# Side-chain replacements in a nanobody against CheW

The target is the chemotaxis protein CheW from a Planctomycetales bacterium.

Target sequence: MVAMTQDRVCIGADEVQLVTFYCGDVLLGLRIEQVQEINRQTTVTPVPEASDFVSGAINLRGELATVIDLNKVLGLARPSITKKTRNVMVTQEKELIGLLVDSVSDIITVPVTDLVESPANVIGIDARFFQKVYVTPDNIVVLLELDEVIQQNE

Starting nanobody, numbered sequentially along the chain: EVQLVESGGGLVQPGGSLRLSCTTSTSSFSSYEMGWYRQAPGKQRELVASIILRVFTDYADSMKGRFTISRDNARNTVFLEMNNLTTEDTAVYYCNADDPRPYADDDEYWGQGTQVTVSS

Co-folded model of the target and the binder:
Amino acid sequence: MVAMTQDRVCIGADEVQLVTFYCGDVLLGLRIEQVQEINRQTTVTPVPEASDFVSGAINLRGELATVIDLNKVLGLARPSITKKTRNVMVTQEKELIGLLVDSVSDIITVPVTDLVESPANVIGIDARFFQKVYVTPDNIVVLLELDEVIQQNE
Amino acid sequence: EVQLVESGGGLVQPGGSLRLSCTTSTSSFSSYEMGWYRQAPGKQRELVASIILRVFTDYADSMKGRFTISRDNARNTVFLEMNNLTTEDTAVYYCNADDPRPYADDDEYWGQGTQVTVSS
């Protein structure tokens, strides 16, 4: 048995771990390898000439990170900041980027074969932002297409 | 109901180290965001460190590099390793458990606190 002294669990090649979080009533997921950290730094510095989808910038360990308003990207209503609000930090082309989300939910382990192609208009979000979903009896987890979300920042 | 018991506080000289422990009374600990807060006399309670989704840590900027949060899920225990302590670190340290889910009301629990005093 591999020693479990790491921050992340070891899983088999036929499974993935998803970090899940909410924007509005939509449950979203990213593979755990895509997530660098989750923090509470929801107060941002405005970024001049940034797109409407940029909430601002934060300072992480001396590096500036752009924070994207994920609700706005997905065309969802933007609720007030609460104590549950988080930045989910990801890396794109060596750039650290935050996704502002309404709350986190859990890390789940799912079989790769249970990730299915998304039918159009499943949840009222443009299908370009997600290619796969994970369907359970109780909910749908929408796997976010990170590249598409970040392109809205241009 | 979650009950939290802190231990490991005490008197230490500047430059010294302490390890705080927080043991929860329930095995449901793994689903909660766990954190350490502190309150010095006359000041507001402030975050020191937290761990969410069992693996993601967050530190107050002034504590980063000196303090480390960790957890042992098998023993329902959360730790705070404190190194290079200064008199500014003197405070009562509190363990906190908070349900991160969006529909959880103020389902937040606090320990009774453990005193840390940094003095020569």

All structures and effects on binding described here are computed predictions, not measurements.

## 1. P100I and E108S

In the binder's CDR3 loop, Pro100 rests against target Val104, and Glu108 grazes target Lys83. The replacements are predicted to stabilize binding, and this variant becomes the baseline.

Ile100 lightly touches target Lys84, Val104 and Ser105, while Ser108 makes no lasting contact. The benefit may be indirect: binder Arg101 gains a backbone hydrogen bond to target Lys84, binder Asp98 trades its salt bridge with Lys84 for one with target Arg40, and binder Phe56 reaches target Ile107.

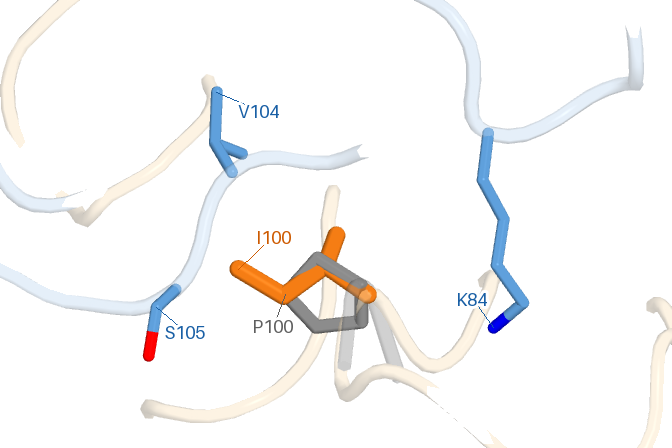
P100I, with the old side chain gray, the new one orange, and target Lys84, Val104 and Ser105 blue. Only one of the repeated predictions is pictured each time, with dashes for its possible hydrogen bonds; only those that persist from model to model count as bonds in the text.

## 2. D58N and D105G

Binder Asp58, in CDR2, lies near the like-charged target Glu37, and Asp105, in CDR3, brushes target Lys84. The computed consequence for complex formation is a gain, and both replacements are kept.

Asn58 hydrogen-bonds to the backbone of target Ile38, and Gly105 forms a backbone hydrogen bond with Lys84. The neutral amide plausibly relieves repulsion while supplying a donor, and glycine may let its loop settle closer.

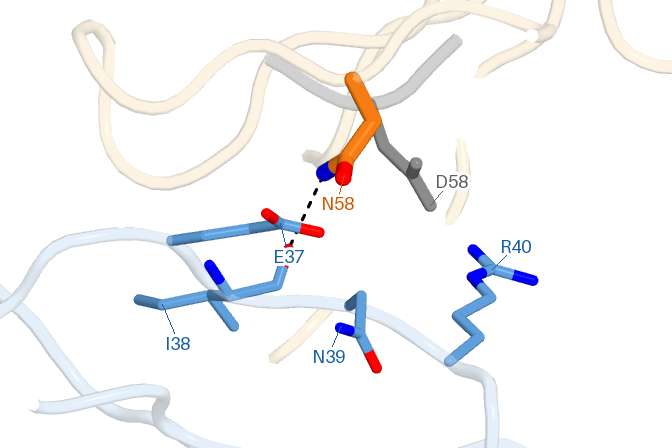
D58N beside target Glu37, Ile38, Asn39 and Arg40.

## 3. S30R, T57P and P102R

Binder Ser30 (CDR1) and Thr57 (CDR2) have no persistent partners, whereas Pro102 (CDR3) lies against target Tyr22. Relative to the baseline, the replacements strengthen the modelled association, and all are carried forward.

Arg102 retains Tyr22, hydrogen-bonds to the backbone of target Gly24 and forms a salt bridge with target Asp25. Pro57 skims target Ala3, and Arg30 stays free. Arginine's long stem and charged tip seem suited to this aromatic and acidic patch, although its contribution is not isolated.

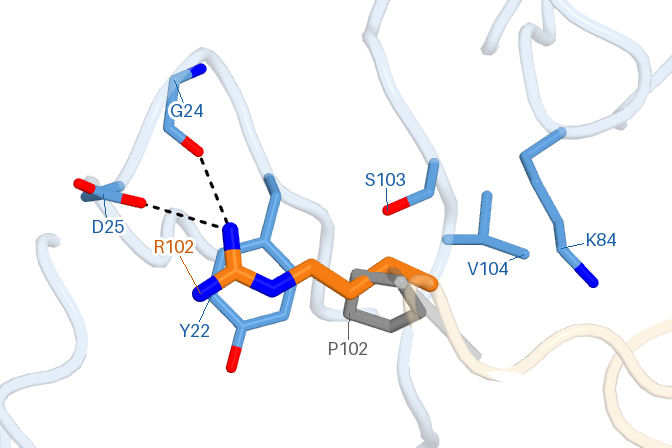
P102R with target Tyr22, Gly24 and Asp25.

## 4. L53P, F56L and R102K

In the binder's CDR2, Leu53 contacts target Ile38, Val104, Asp106 and Ile107, and Phe56 covers target Val19, Ile32, Val35 and Ile38. Binder Arg102 holds the Tyr22 patch. This variant is expected to bind far more weakly than the baseline and is discarded.

No reliable pose emerges. Proline may distort CDR2, and leucine may underfill the hydrophobic site of the phenyl ring.

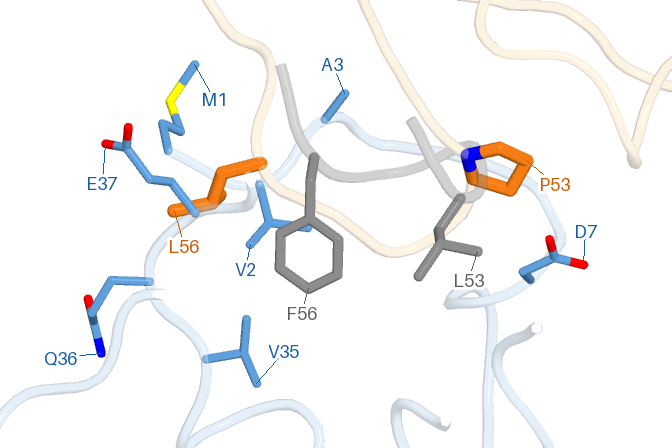
F56L and L53P, laid onto the baseline pose, near target Asp7, Val35, Gln36 and Glu37.

## 5. P57T and N58D

These reversions remove binder Pro57, which skims target Ala3, and Asn58, which bonds to the target's Ile38 backbone. They are predicted to destabilize binding, so the baseline stands.

Thr57 has no stable partner, and Asp58 only grazes target Asn39. Aspartate's inability to donate the amide's hydrogen bond is a likely cause, though losing proline's rigidity may also matter.

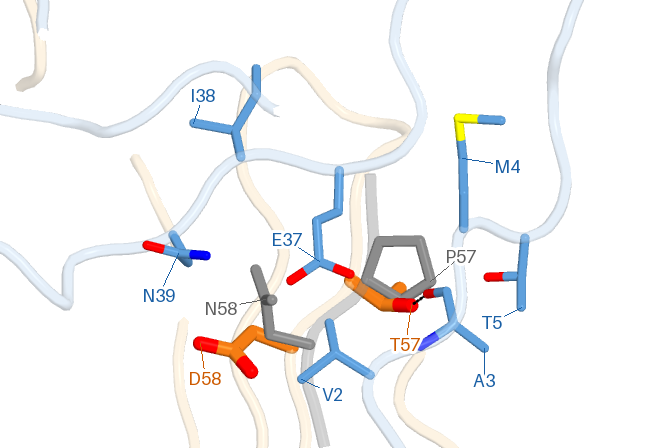
N58D and P57T with target Ala3, Glu37, Ile38 and Asn39.

## 6. I52Y and R54Y

In CDR2, binder Ile52 sits against target Ile38, Arg86 and Val104, and Arg54 forms a salt bridge with target Asp106. The computed result is a large loss in complex formation, and neither replacement is kept.

Tyr52 leaves Val104 and adds target Asn39 and Arg40. Tyr54 hydrogen-bonds to target Asp106 and the Ile107 backbone. These contacts apparently cannot replace a charge pair and a compact aliphatic fit.

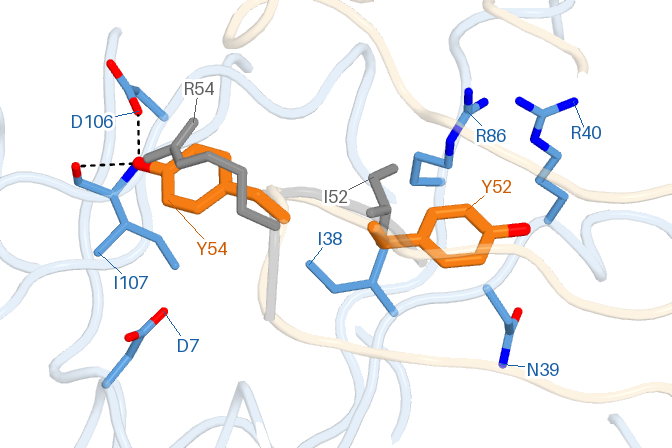
I52Y and R54Y among target Ile38, Asn39, Arg40, Arg86, Asp106 and Ile107.

## 7. V55I, F56M and R102M

Binder Val55 lightly touches target Asp7, Arg8, Ile32 and Ile107, beside Phe56 in its hydrophobic site, while binder Arg102 pairs with target Asp25. The replacements greatly weaken the modelled association and are dropped.

The variant cannot be placed with confidence. Methionine offers neither a flat ring nor a positive charge, so both sites may suffer.

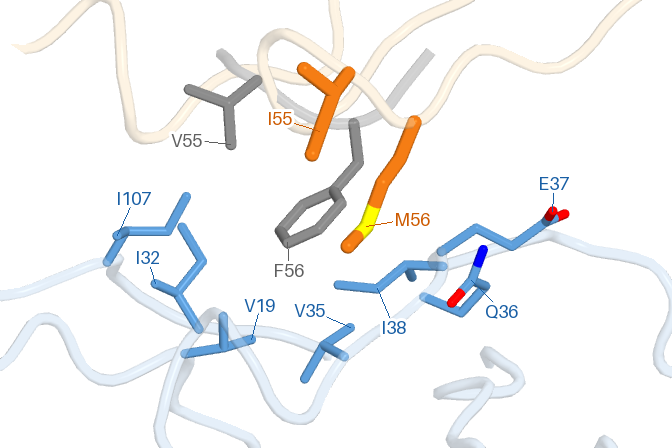
F56M and V55I with target Val19, Ile32, Val35, Ile38 and Ile107.

## 8. L53F, N58D and R102G

Binder Leu53 nestles against the target strands bearing Ile38 and Val104, Asn58 bonds to the Ile38 backbone, and Arg102 engages target Tyr22, Gly24 and Asp25. Much weaker binding is expected, and the baseline is retained.

The binding geometry is uncertain. Phenylalanine may crowd the leucine site, while the other replacements remove hydrogen-bond donors.

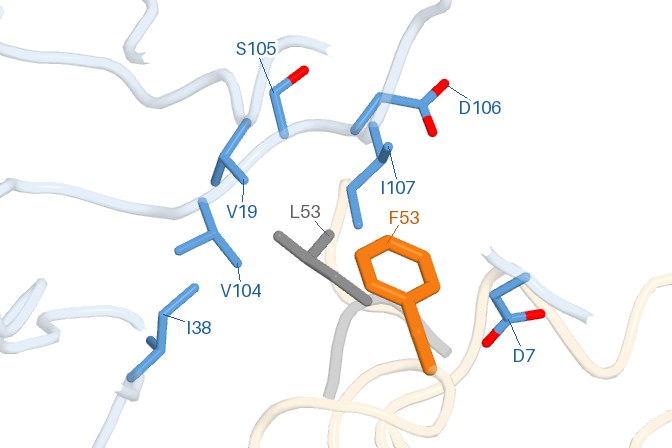
L53F against target Ile38, Val104, Asp106 and Ile107.

## 9. D98Y and R102K

In CDR3, binder Asp98 and Arg102 form salt bridges with target Arg40 and Asp25, respectively. The change is predicted to be strongly destabilizing for binding and is not adopted.

Lys102 preserves arginine's contacts, whereas Tyr98 gives up Arg40 to lie against target Lys84 and hydrogen-bond with it. Despite new contacts elsewhere, the lost charge pair seems the likelier cause, although lysine is not tested alone.

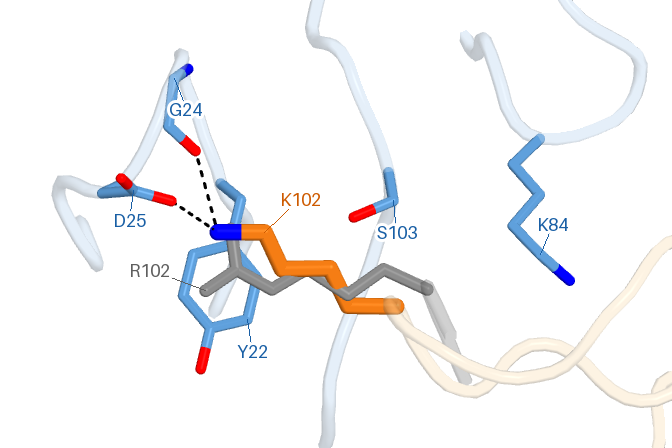
R102K beside target Tyr22, Gly24 and Asp25.

## 10. R30E and E33D

In CDR1, binder Arg30 has no regular partner, and Glu33 bridges target Arg40 and Arg86. The computed consequence for complex formation is a loss, leaving the baseline unchanged.

Glu30 remains free, and Asp33 keeps the salt bridges, but binder Ile52 slips from target Val104 toward Asn39. The shorter acid may shift the packing, though the contacts offer no clear explanation.

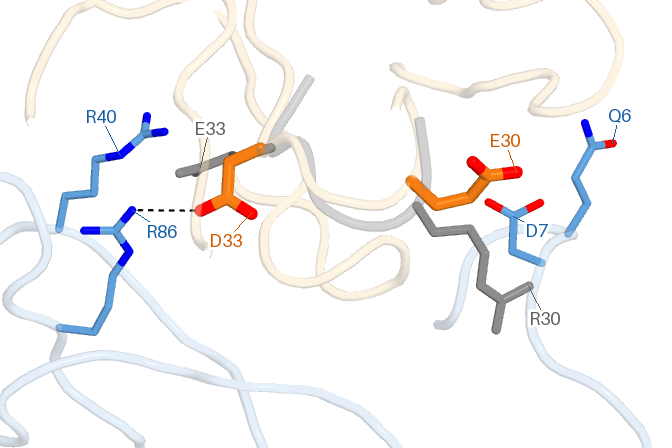
E33D and R30E with target Gln6, Asp7, Arg40 and Arg86.

## 11. R54K, R102W and D106G

Binder Arg54 pairs with target Asp106, and binder Arg102 with target Asp25. The binder's own Asp106 leans on target Lys83. Relative to the baseline, the modelled association weakens sharply, and the variant is set aside.

Lys54 merely brushes target Thr5 and Asp7, and Trp102 target Lys84 and Ser103. Gly106 gains a backbone hydrogen bond to Lys83, probably too little to offset the missing salt bridges.

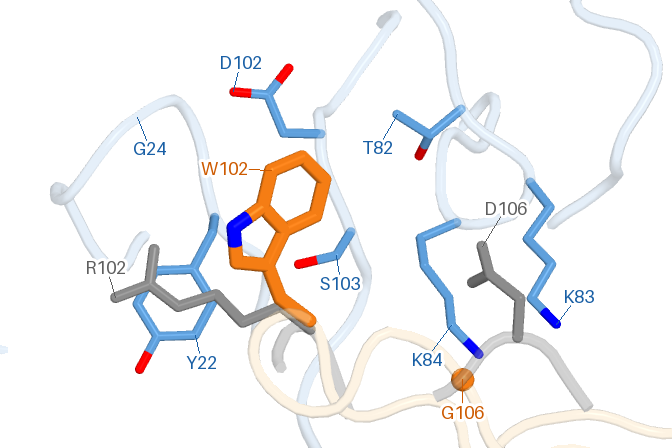
R102W and D106G near target Tyr22, Lys83, Lys84 and Ser103.

## 12. V55T and R102A

Binder Val55 makes glancing contacts around target Ile32 and Ile107, while Arg102 occupies the target's Tyr22 patch. This variant is expected to bind far more weakly and is not kept.

Thr55 still makes only light contact, with target Thr5 and Ile107, and Ala102 just reaches target Ser103. Losing arginine's packing and polar bonds is the more plausible cause.

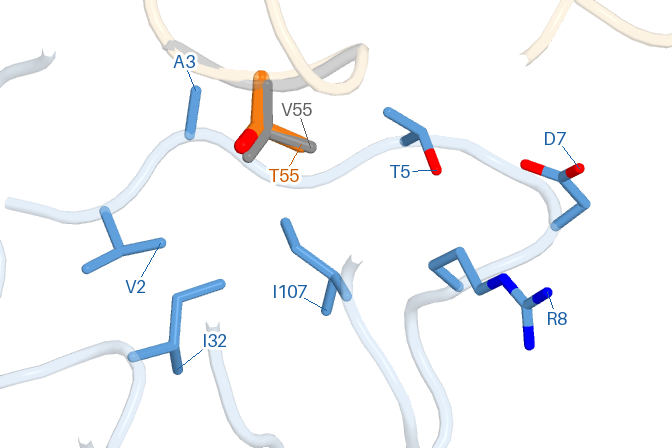
V55T with target Thr5, Asp7, Arg8, Ile32 and Ile107.

## 13. I52T, N58S and R102A

Binder Ile52 and Asn58 both engage target Ile38, and binder Arg102 reaches target Tyr22, Gly24 and Asp25. The prediction is a severe destabilization of binding, so the baseline holds.

No dependable pose is found. Each new side chain is smaller and may fall short of its former partners.

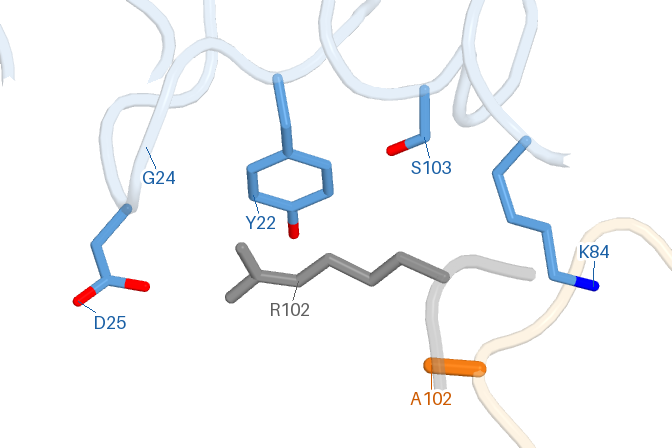
R102A, laid onto the baseline pose, with target Tyr22, Gly24 and Asp25.

## 14. I52W and A104L

Binder Ile52 fits among target Ile38, Arg86 and Val104, and Ala104 in CDR3 grazes target Lys84. Complex formation shows a large computed loss, and both replacements are dropped.

The model finds no trustworthy placement. Tryptophan may be too bulky here, consistent with the Tyr52 variant, but an effect of Leu104 cannot be excluded.

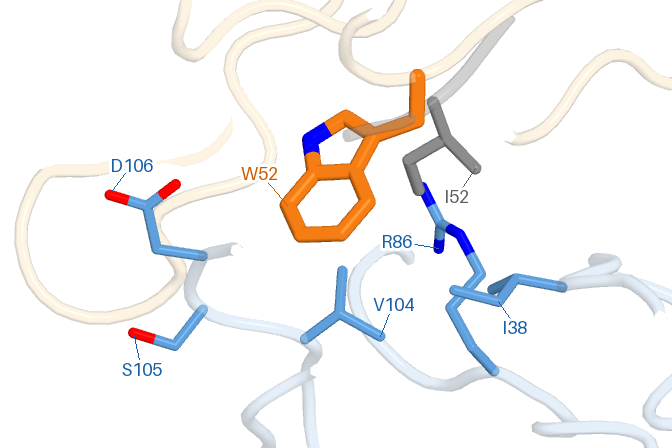
I52W, laid onto the baseline pose, among target Ile38, Arg86 and Val104.

## 15. N58D, D98G and R101E

Binder Asn58 bonds to the target's Ile38 backbone, Asp98 pairs with target Arg40, and Arg101 makes a backbone hydrogen bond to target Lys84. The replacements greatly weaken the predicted association and are not retained.

Asp58 turns to target Asn39 and the Arg40 backbone, Gly98 loses contact, and Glu101 keeps the backbone bond. Binder Ile52 and Phe56 also shed some packing, which probably compounds the lost salt bridge.

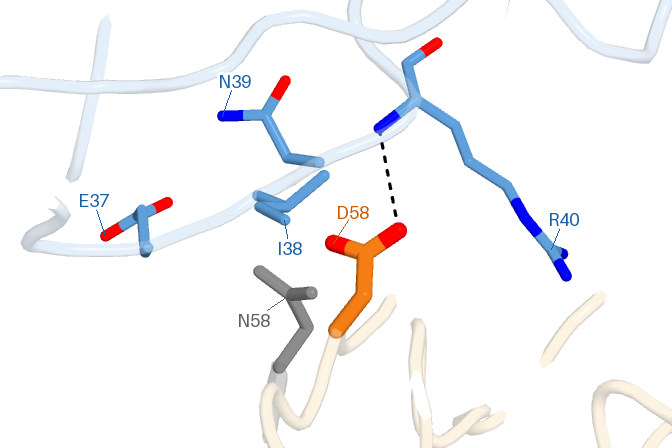
N58D with target Glu37, Ile38, Asn39 and Arg40.

## 16. N58D, R101N and Y103P

Binder Asn58 and Arg101 hydrogen-bond to target Ile38 and Lys84, respectively, and binder Tyr103 brushes target Asp25. This variant is expected to bind far more weakly than the baseline and is discarded.

Asp58 again moves to target Asn39 and Arg40, Asn101 disengages, and Pro103 skims Lys84. Binder Asp98 loses its salt bridge and Ile52 part of its packing, suggesting that both loops shift.

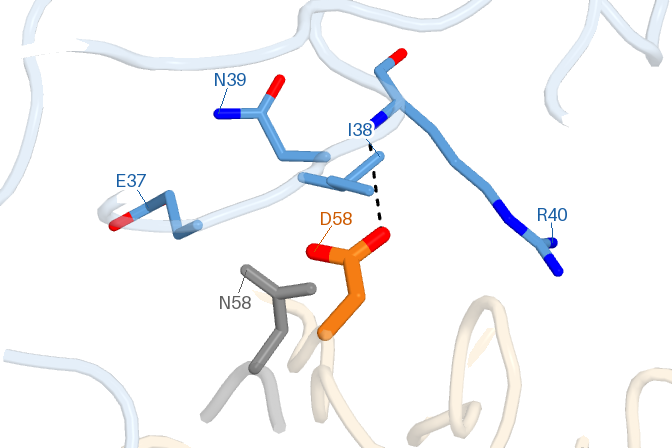
N58D alongside target Glu37 through Arg40.

## What the predictions favor

The best design is variant 3, which carries S30R, T57P, D58N, P100I, P102R, D105G and E108S. Its interface is confidently modelled, and it is predicted to bind far better than the starting nanobody.

Final sequence: EVQLVESGGGLVQPGGSLRLSCTTSTSSFRSYEMGWYRQAPGKQRELVASIILRVFPNYADSMKGRFTISRDNARNTVFLEMNNLTTEDTAVYYCNADDIRRYAGDDSYWGQGTQVTVSS

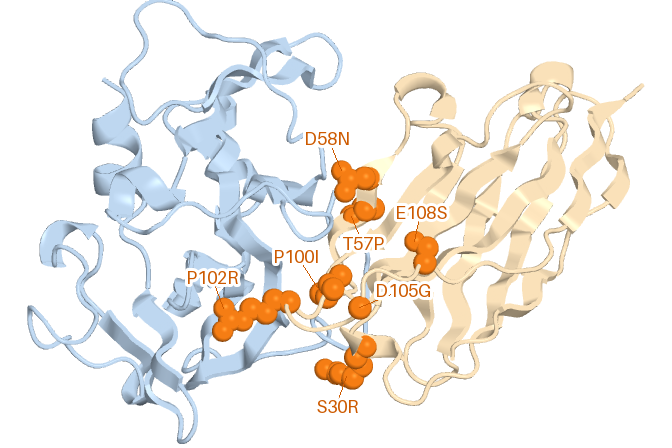
The final complex, with the target pale blue, the binder pale orange and side chains that differ from the start as orange spheres.

In CDR2, the predictions favor hydrophobic side chains of matched shape, Ile52, Leu53 and Phe56, over the target surface around Ile38. Beside them, they favor a neutral donor, Asn58, facing the target backbone. Complementary charges surround this core: binder Glu33 meets target Arg40 and Arg86, binder Asp98 meets Arg40, and binder Arg54 and Arg102 meet target Asp106 and Asp25, respectively. Binder Asp99, Arg101 and Gly105 hold target Lys84 through backbone hydrogen bonds.

Because the replacements come in groups, individual preferences remain inferences. The predictions argue against aromatic bulk at binder positions 52 and 53, proline at 53, smaller side chains at 52 and 56, an acid at 58, and any replacement that gives up the salt bridges at 54, 98 or 102.